Changing an antibody Fv against Cmr5

The target is the CRISPR type III-B/RAMP module-associated protein Cmr5 from Lentisphaerota.

Target sequence: MNLEQIRAHNALTATQNPDRRLRGEYVKKIPAMIIQNGLLGAIAFALGKKDNDYKNIFSAVLTHLSSDQIRLNLETQPEALEVFLEALAGESSAVLRAITTETLAYLNYLRRFVAKEE

Starting Fv, with heavy (H:) and light (L:) chains each numbered sequentially: VH: EVQLQQSGAELVRPGASVKLSCTASGFTFTSSSIHWVKQRPEQGLEWIGRILPSNGDTRYAPKFQDKATITADTSSNTAYLQLSSLTSEDTAVYYCTRNKLGSLPRFDYWGQGTTLTVSS VL: DIQMTQTTSSLSASLGDRVTISCRASQDVGSRVNWYQQKPDGTVKLLIYYASELQSGVPSRFSGSGSGTDYSLTISNLEQEDIATYFCQQNYNRPLTFGGGTKLEIK

Folding the sequences together gives this model.
Amino acid sequence: MNLEQIRAHNALTATQNPDRRLRGEYVKKIPAMIIQNGLLGAIAFALGKKDNDYKNIFSAVLTHLSSDQIRLNLETQPEALEVFLEALAGESSAVLRAITTETLAYLNYLRRFVAKEE
Amino acid sequence: EVQLQQSGAELVRPGASVKLSCTASGFTFTSSSIHWVKQRPEQGLEWIGRILPSNGDTRYAPKFQDKATITADTSSNTAYLQLSSLTSEDTAVYYCTRNKLGSLPRFDYWGQGTTLTVSS
Amino acid sequence: DIQMTQTTSSLSASLGDRVTISCRASQDVGSRVNWYQQKPDGTVKLLIYYASELQSGVPSRFSGSGSGTDYSLTISNLEQEDIATYFCQQNYNRPLTFGGGTKLEIK
């Protein structure tokens, strides 16, 4: 599969996870949040919320980023959002941009598929 | 101070098994992956595999899939490399090294290495 | 598996020199190349990651460059402590693979 197919497949799979409900209204907000405040700011915002709606979306993102198929080889876990934030805080700009670019590309598919699966 | 302290040199016979250890200090063990690397003079550096201590998830290079078993004990901050059915080809220096979770793999801290000699 | 080739196995240079160590990947690795220094006592340090990013605490006389399949490590103003073997490594795909190493000696 090419990279676009992998992004789409992982996004569709994430919408089918009964343990991490994704809400389209929240998925739509995250790309703008990342563009305006950066990936770190968006994750920090999600961690500050009492409910899991934004955290579930970032768990889907982490699952994608750690996929062997996307050739990013990012070592992370869906449940380790705080650990991920700490690592990104110490990361070089070039690597942070690579991770952010892939995150935004994945979210493009995720928001389309979340509406279809609701 | 980040340290990876490896177990001492081993001299073993062909056909035996050995278990090498790598004890971490100065960082949160469950916020890293632990990787193992083999070094022989003629063969250079070879990546064996890695473990995520937080959940025990492992990945191996294909050539080591049936040779190596990587484990971790979070209560002692120690990762292990077990090598089975030893032959002279297993004679090498073995390093443990780490990558922070959330990062692209790069090995910012290395253990001092453990020399394994397999001799009849 | 992605092969990383360092065609120069040994290199001799004088204090103060600038040297460049080359590394070629068997396919495009998207700048996913790290460089390590191994001292004669076996101590290993990360120097460069993501082709050109300098690791914290590494002197600025070390730099990395390249893209696609061709990468290099440059050491300017060589010092005695730079006696070591230098390895490139790709993290684009598993298994992670290293170049064969380039041993640097100061004459």

All structures and outcomes here come from computation, not from experiment.

Problem. With the starting design as parent, what does H:S103N in CDR-H3 do?

Solution. It is predicted to weaken binding. The serine hydrogen-bonds to target E91 and pairs backbones with E75 (unprefixed residues are always the target's). Asparagine loses these bonds and only grazes the surface, suggesting a poor fit despite similar polarity. The parent stays.

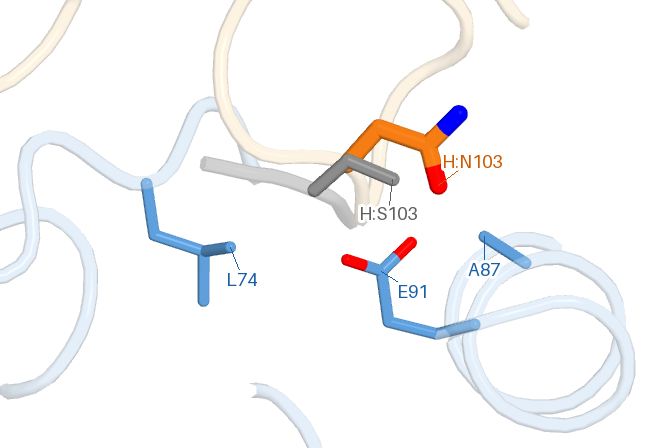
H:S103N near L74, A87 and E91, with the old side chain gray, the new one orange and target residues blue. Each close-up shows one of several predicted models, with close polar atoms joined by dashes; the text follows the consensus of the predictions, so the two can differ.

Problem. How does a variant with H:L52Y in CDR-H2 and H:L104Y and H:P105D in CDR-H3 fare?

Solution. Predicted binding is far weaker, and the changes are dropped. In the parent, H:L52 rests on Q77, H:L104 on the hydrophobic L72, L74 and V95, and H:P105 on N73 and E75. The variant cannot be placed reliably, so its contacts are unknown. Crowding by the rings or a new negative charge near E75 could be responsible.

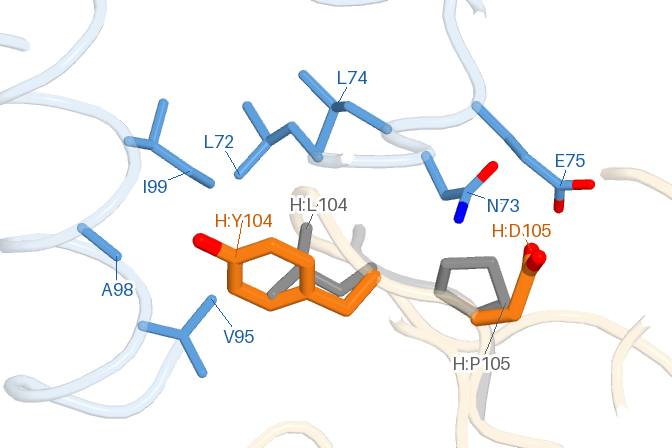
H:L104Y and H:P105D laid onto the parent's pose, near L72, N73, L74, E75 and V95.

Problem. What follows from H:L101I and H:P105T in CDR-H3, with L:Y92F in CDR-L3?

Solution. The variant underperforms in silico and is set aside. H:101 moves from E75 to T76 and V83, and the threonine hydrogen-bonds to N73's backbone. L:F92 still lies against R71 but loses its own backbone bond to N73. These exchanges reveal no clear cause.

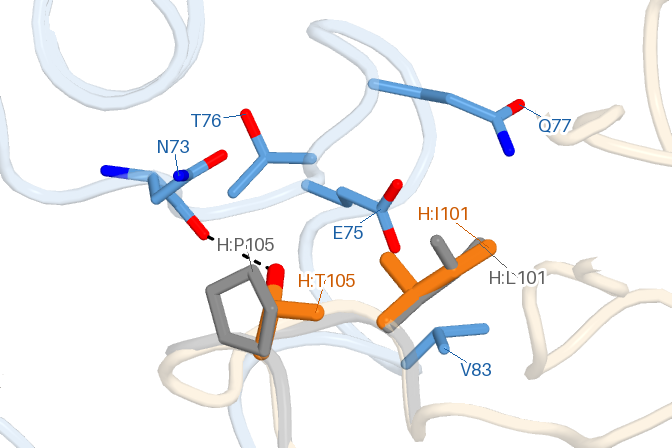
H:L101I and H:P105T among N73, E75, T76, Q77 and V83.

Problem. What is the effect of H:S54Y in CDR-H2 with L:Y50W in CDR-L2?

Solution. The pair is predicted to improve binding and is carried forward. Where serine hydrogen-bonds to Q77, tyrosine lies against it and bonds to T76's backbone. Tryptophan retains the contacts with A94 and V95 and also reaches A98, plausibly covering more of this nonpolar helical patch. Either change may supply the gain.

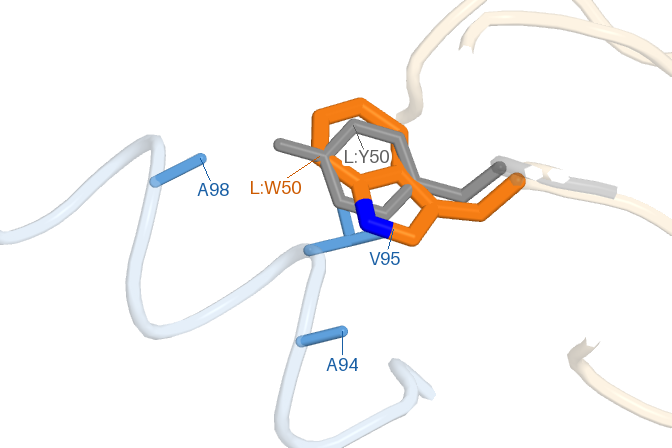
L:Y50W beside A94, V95 and A98.

Problem. How do H:Y54L, H:G102I in CDR-H3 and L:Y92T compare with the parent?

Solution. Together they are predicted to impair binding severely, so the parent stands. Leucine still touches Q77 but loses the bond to T76. Isoleucine meets F84 and A87 but gives up glycine's backbone bond with E75, while L:T92 preserves the tyrosine's contacts. The lost heavy-chain hydrogen bonds are the likeliest explanation.

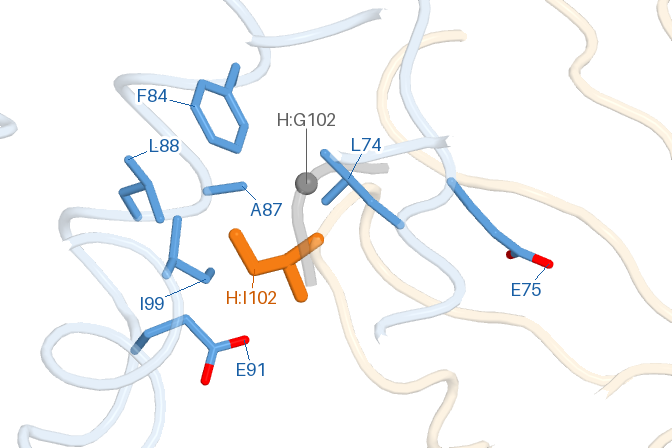
H:G102I near L74, E75, F84, A87 and E91.

Problem. What happens with H:Y54M and the framework change L:Y49K?

Solution. This variant underperforms badly in silico and is discarded. Methionine spreads over Q77, E79 and A80 without bonding to T76. Lysine loses the tyrosine's contact with S92, and H:L104 leaves L72 and L74. Both replacements of H:Y54 thus forfeit the T76 bond, hinting that it matters, though neither comes alone.

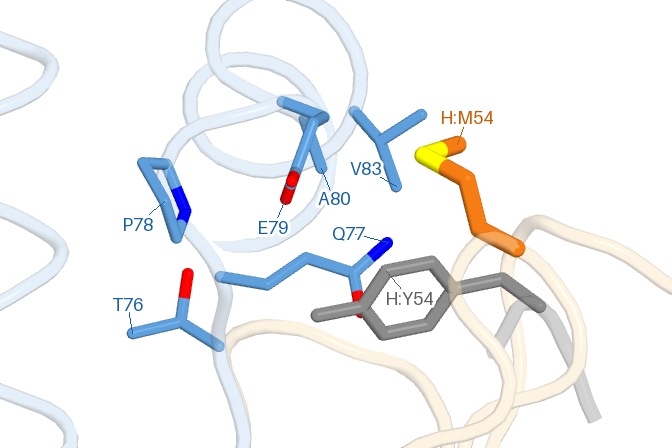
H:Y54M beside T76, Q77, E79 and A80.

Problem. What does L:R94H in CDR-L3 do by itself?

Solution. Predicted binding is stronger, and this variant becomes the parent. Arginine forms a salt bridge with D68, whereas histidine only brushes D68 and N73. The contacts do not explain the gain, but that salt bridge appears dispensable.

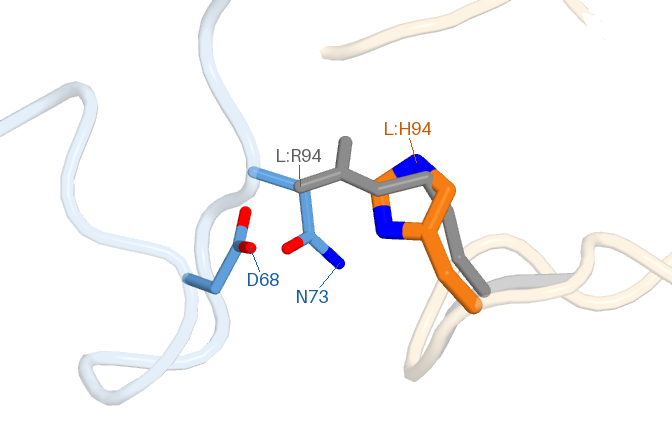
L:R94H near D68 and N73.

Problem. How does the Fv respond to H:S33T in CDR-H1 with H:N99D in CDR-H3?

Solution. The changes are predicted to weaken binding greatly and are not kept. Both original residues hydrogen-bond to E75. Threonine hardly reaches it, aspartate makes no lasting target contact, and H:H35 loses its bond to E75 too. Aspartate probably repels the glutamate, and threonine's extra methyl may disturb the arrangement around it.

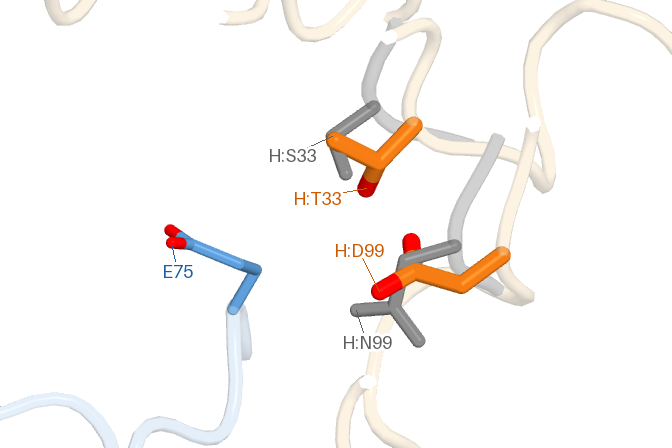
H:S33T and H:N99D around E75.

Problem. What comes of H:S31K in CDR-H1 with H:G102S and H:S103K?

Solution. The variant outperforms the parent in silico and replaces it. H:K31 keeps the serine's contact with V83 and adds a salt bridge to E86. H:S102 retains the backbone bond with E75 while reaching F84. H:S103 only skims the target in the parent, but lysine lies along A87 and E91 and bonds to G90's backbone. Long, positive side chains plausibly suit this acidic area, although no change can be credited individually.

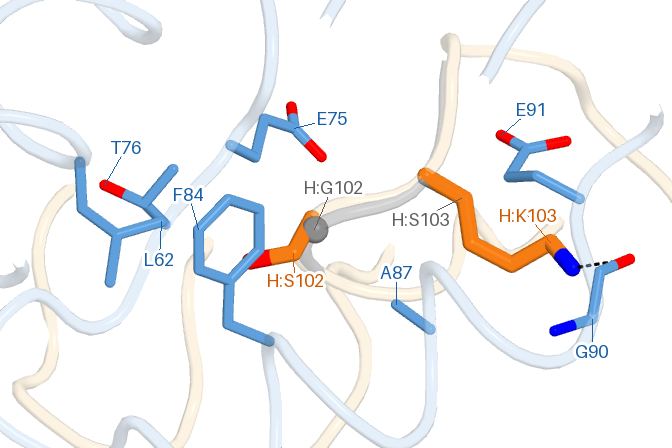
H:G102S and H:S103K near E75, F84, A87, G90 and E91.

Problem. What is the effect of H:T30K in CDR-H1?

Solution. Predicted binding is essentially unchanged, and the parent is retained. Threonine and lysine both make only marginal contact with Q77, so the added charge seems to find no partner.

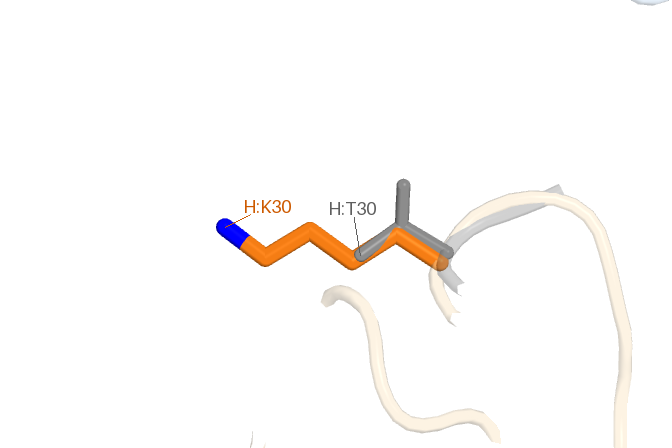
H:T30K, with no target residue close enough to be drawn.

Problem. How does the combination of H:S102A and L:Y92H fare?

Solution. It is predicted to impair binding and is dropped. Alanine still bonds to E75 through its backbone and touches F84, and histidine maintains the contacts with R71 and N73. With these preserved, the contacts leave the decline unexplained.

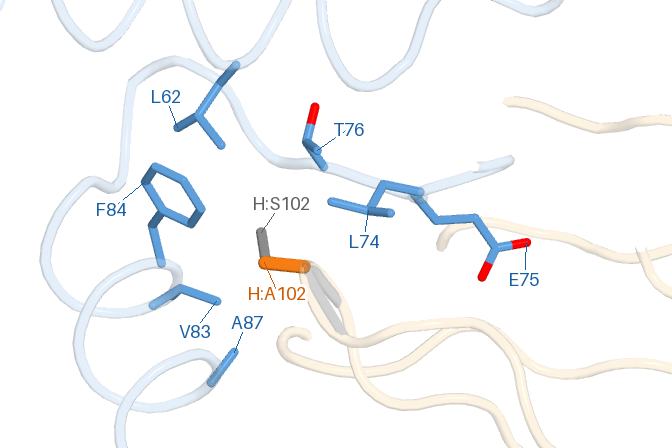
H:S102A near E75, T76, F84 and A87.

Problem. What results from H:K31L, H:S102Y and, in CDR-L3, L:N91Y?

Solution. Predicted binding is weaker, so the parent stays. H:Y102 keeps the E75 bond, extends across L62, T76, A80, V83 and F84, and bonds to Q77's backbone. L:Y91 preserves the backbone bond to N73. However, H:L31 touches V83 without bridging to E86, and H:R59 loses its salt bridge with D68. The lost charge pairs may outweigh the added packing.

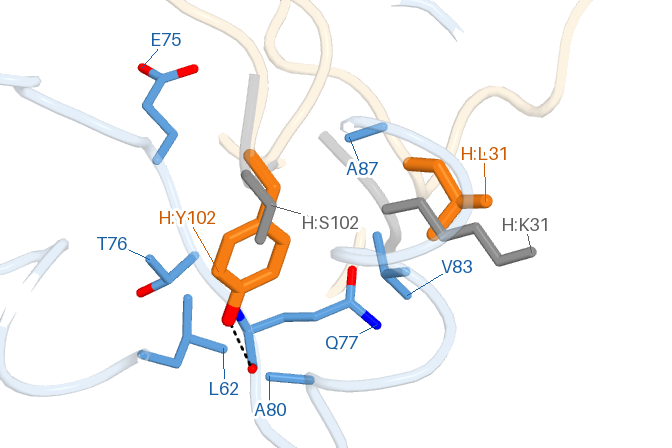
H:S102Y and H:K31L among L62, E75, T76, Q77, A80 and V83.

Problem. What does H:R106G in CDR-H3 do by itself?

Solution. It underperforms by a wide margin in silico and is rejected. The salt bridge with E91 disappears, as do H:K103's bond to G90 and L:W50's contact with A94. The arginine probably both pairs with the acid and steadies its neighbors, while glycine may loosen the loop.

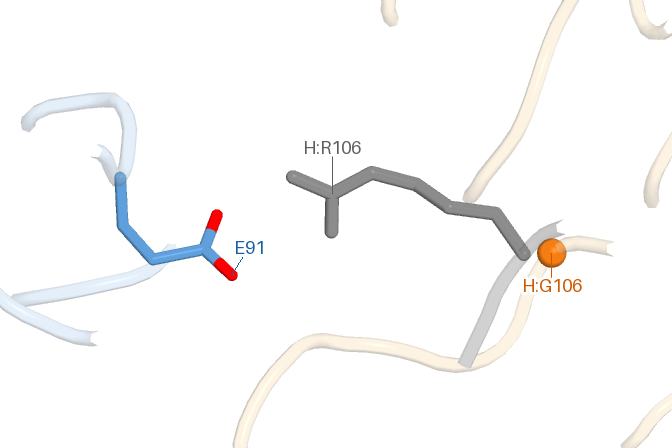
H:R106G near E91.

Problem. What is the effect of L:Y92V alone?

Solution. The variant performs about as well as the parent in silico and is not adopted. Valine still touches R71 but loses the backbone bond to N73, while L:D28 replaces L:N93 in hydrogen-bonding to R71. The ring seems unnecessary, so the declines in other variants altering L:Y92 may stem from their accompanying changes.

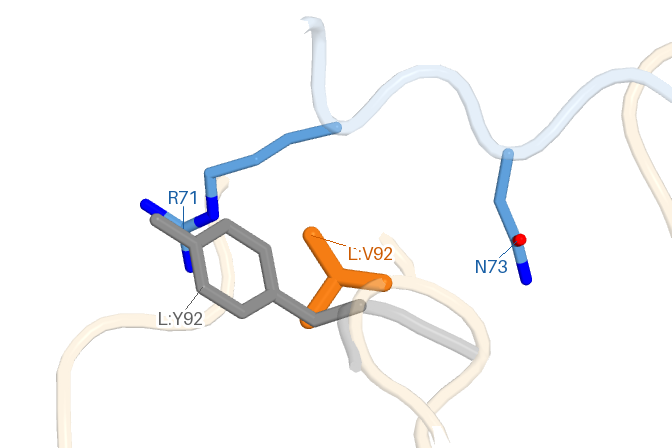
L:Y92V beside R71 and N73.

The best design carries H:S31K, H:S54Y, H:G102S, H:S103K, L:Y50W and L:R94H. Its modelled interface is confident, and its predicted binding is much stronger than the starting design's.

Final sequence: VH: EVQLQQSGAELVRPGASVKLSCTASGFTFTKSSIHWVKQRPEQGLEWIGRILPYNGDTRYAPKFQDKATITADTSSNTAYLQLSSLTSEDTAVYYCTRNKLSKLPRFDYWGQGTTLTVSS VL: DIQMTQTTSSLSASLGDRVTISCRASQDVGSRVNWYQQKPDGTVKLLIYWASELQSGVPSRFSGSGSGTDYSLTISNLEQEDIATYFCQQNYNHPLTFGGGTKLEIK

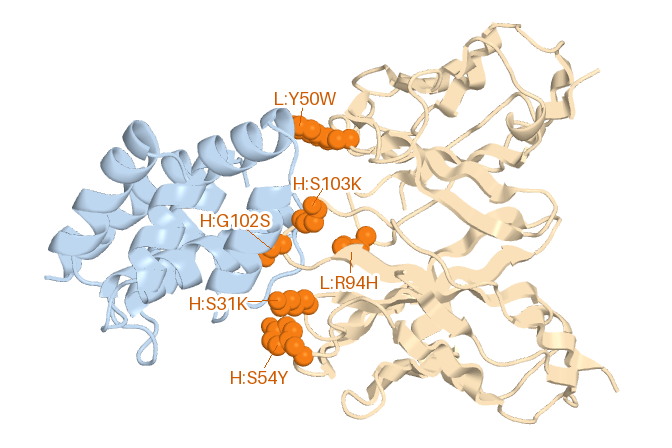
The whole final complex, with the target pale blue, the binder pale orange and side chains that differ from the start as orange spheres.

The predictions favor surrounding E75 with hydrogen-bond donors and positive charge, supplied by H:S33, H:H35, H:R50 and H:N99, with a backbone bond from H:S102. They favor arginine at H:106 opposite E91, the clearest single requirement. The best design also has lysines at H:31 and H:103 along the helix bearing E86, tyrosine at H:54 by T76 and Q77, and the hydrophobic L:W50 and H:L104 over V95, though these choices are tested only in combinations. Histidine is preferred to arginine at L:94, while H:30 and L:92 show some tolerance.

The predictions argue against placing an acid near E75, removing H:R106 or using asparagine at H:103. More tentatively, they disfavor bulky side chains at H:102 and trading hydrogen bonds or salt bridges for extra nonpolar contact.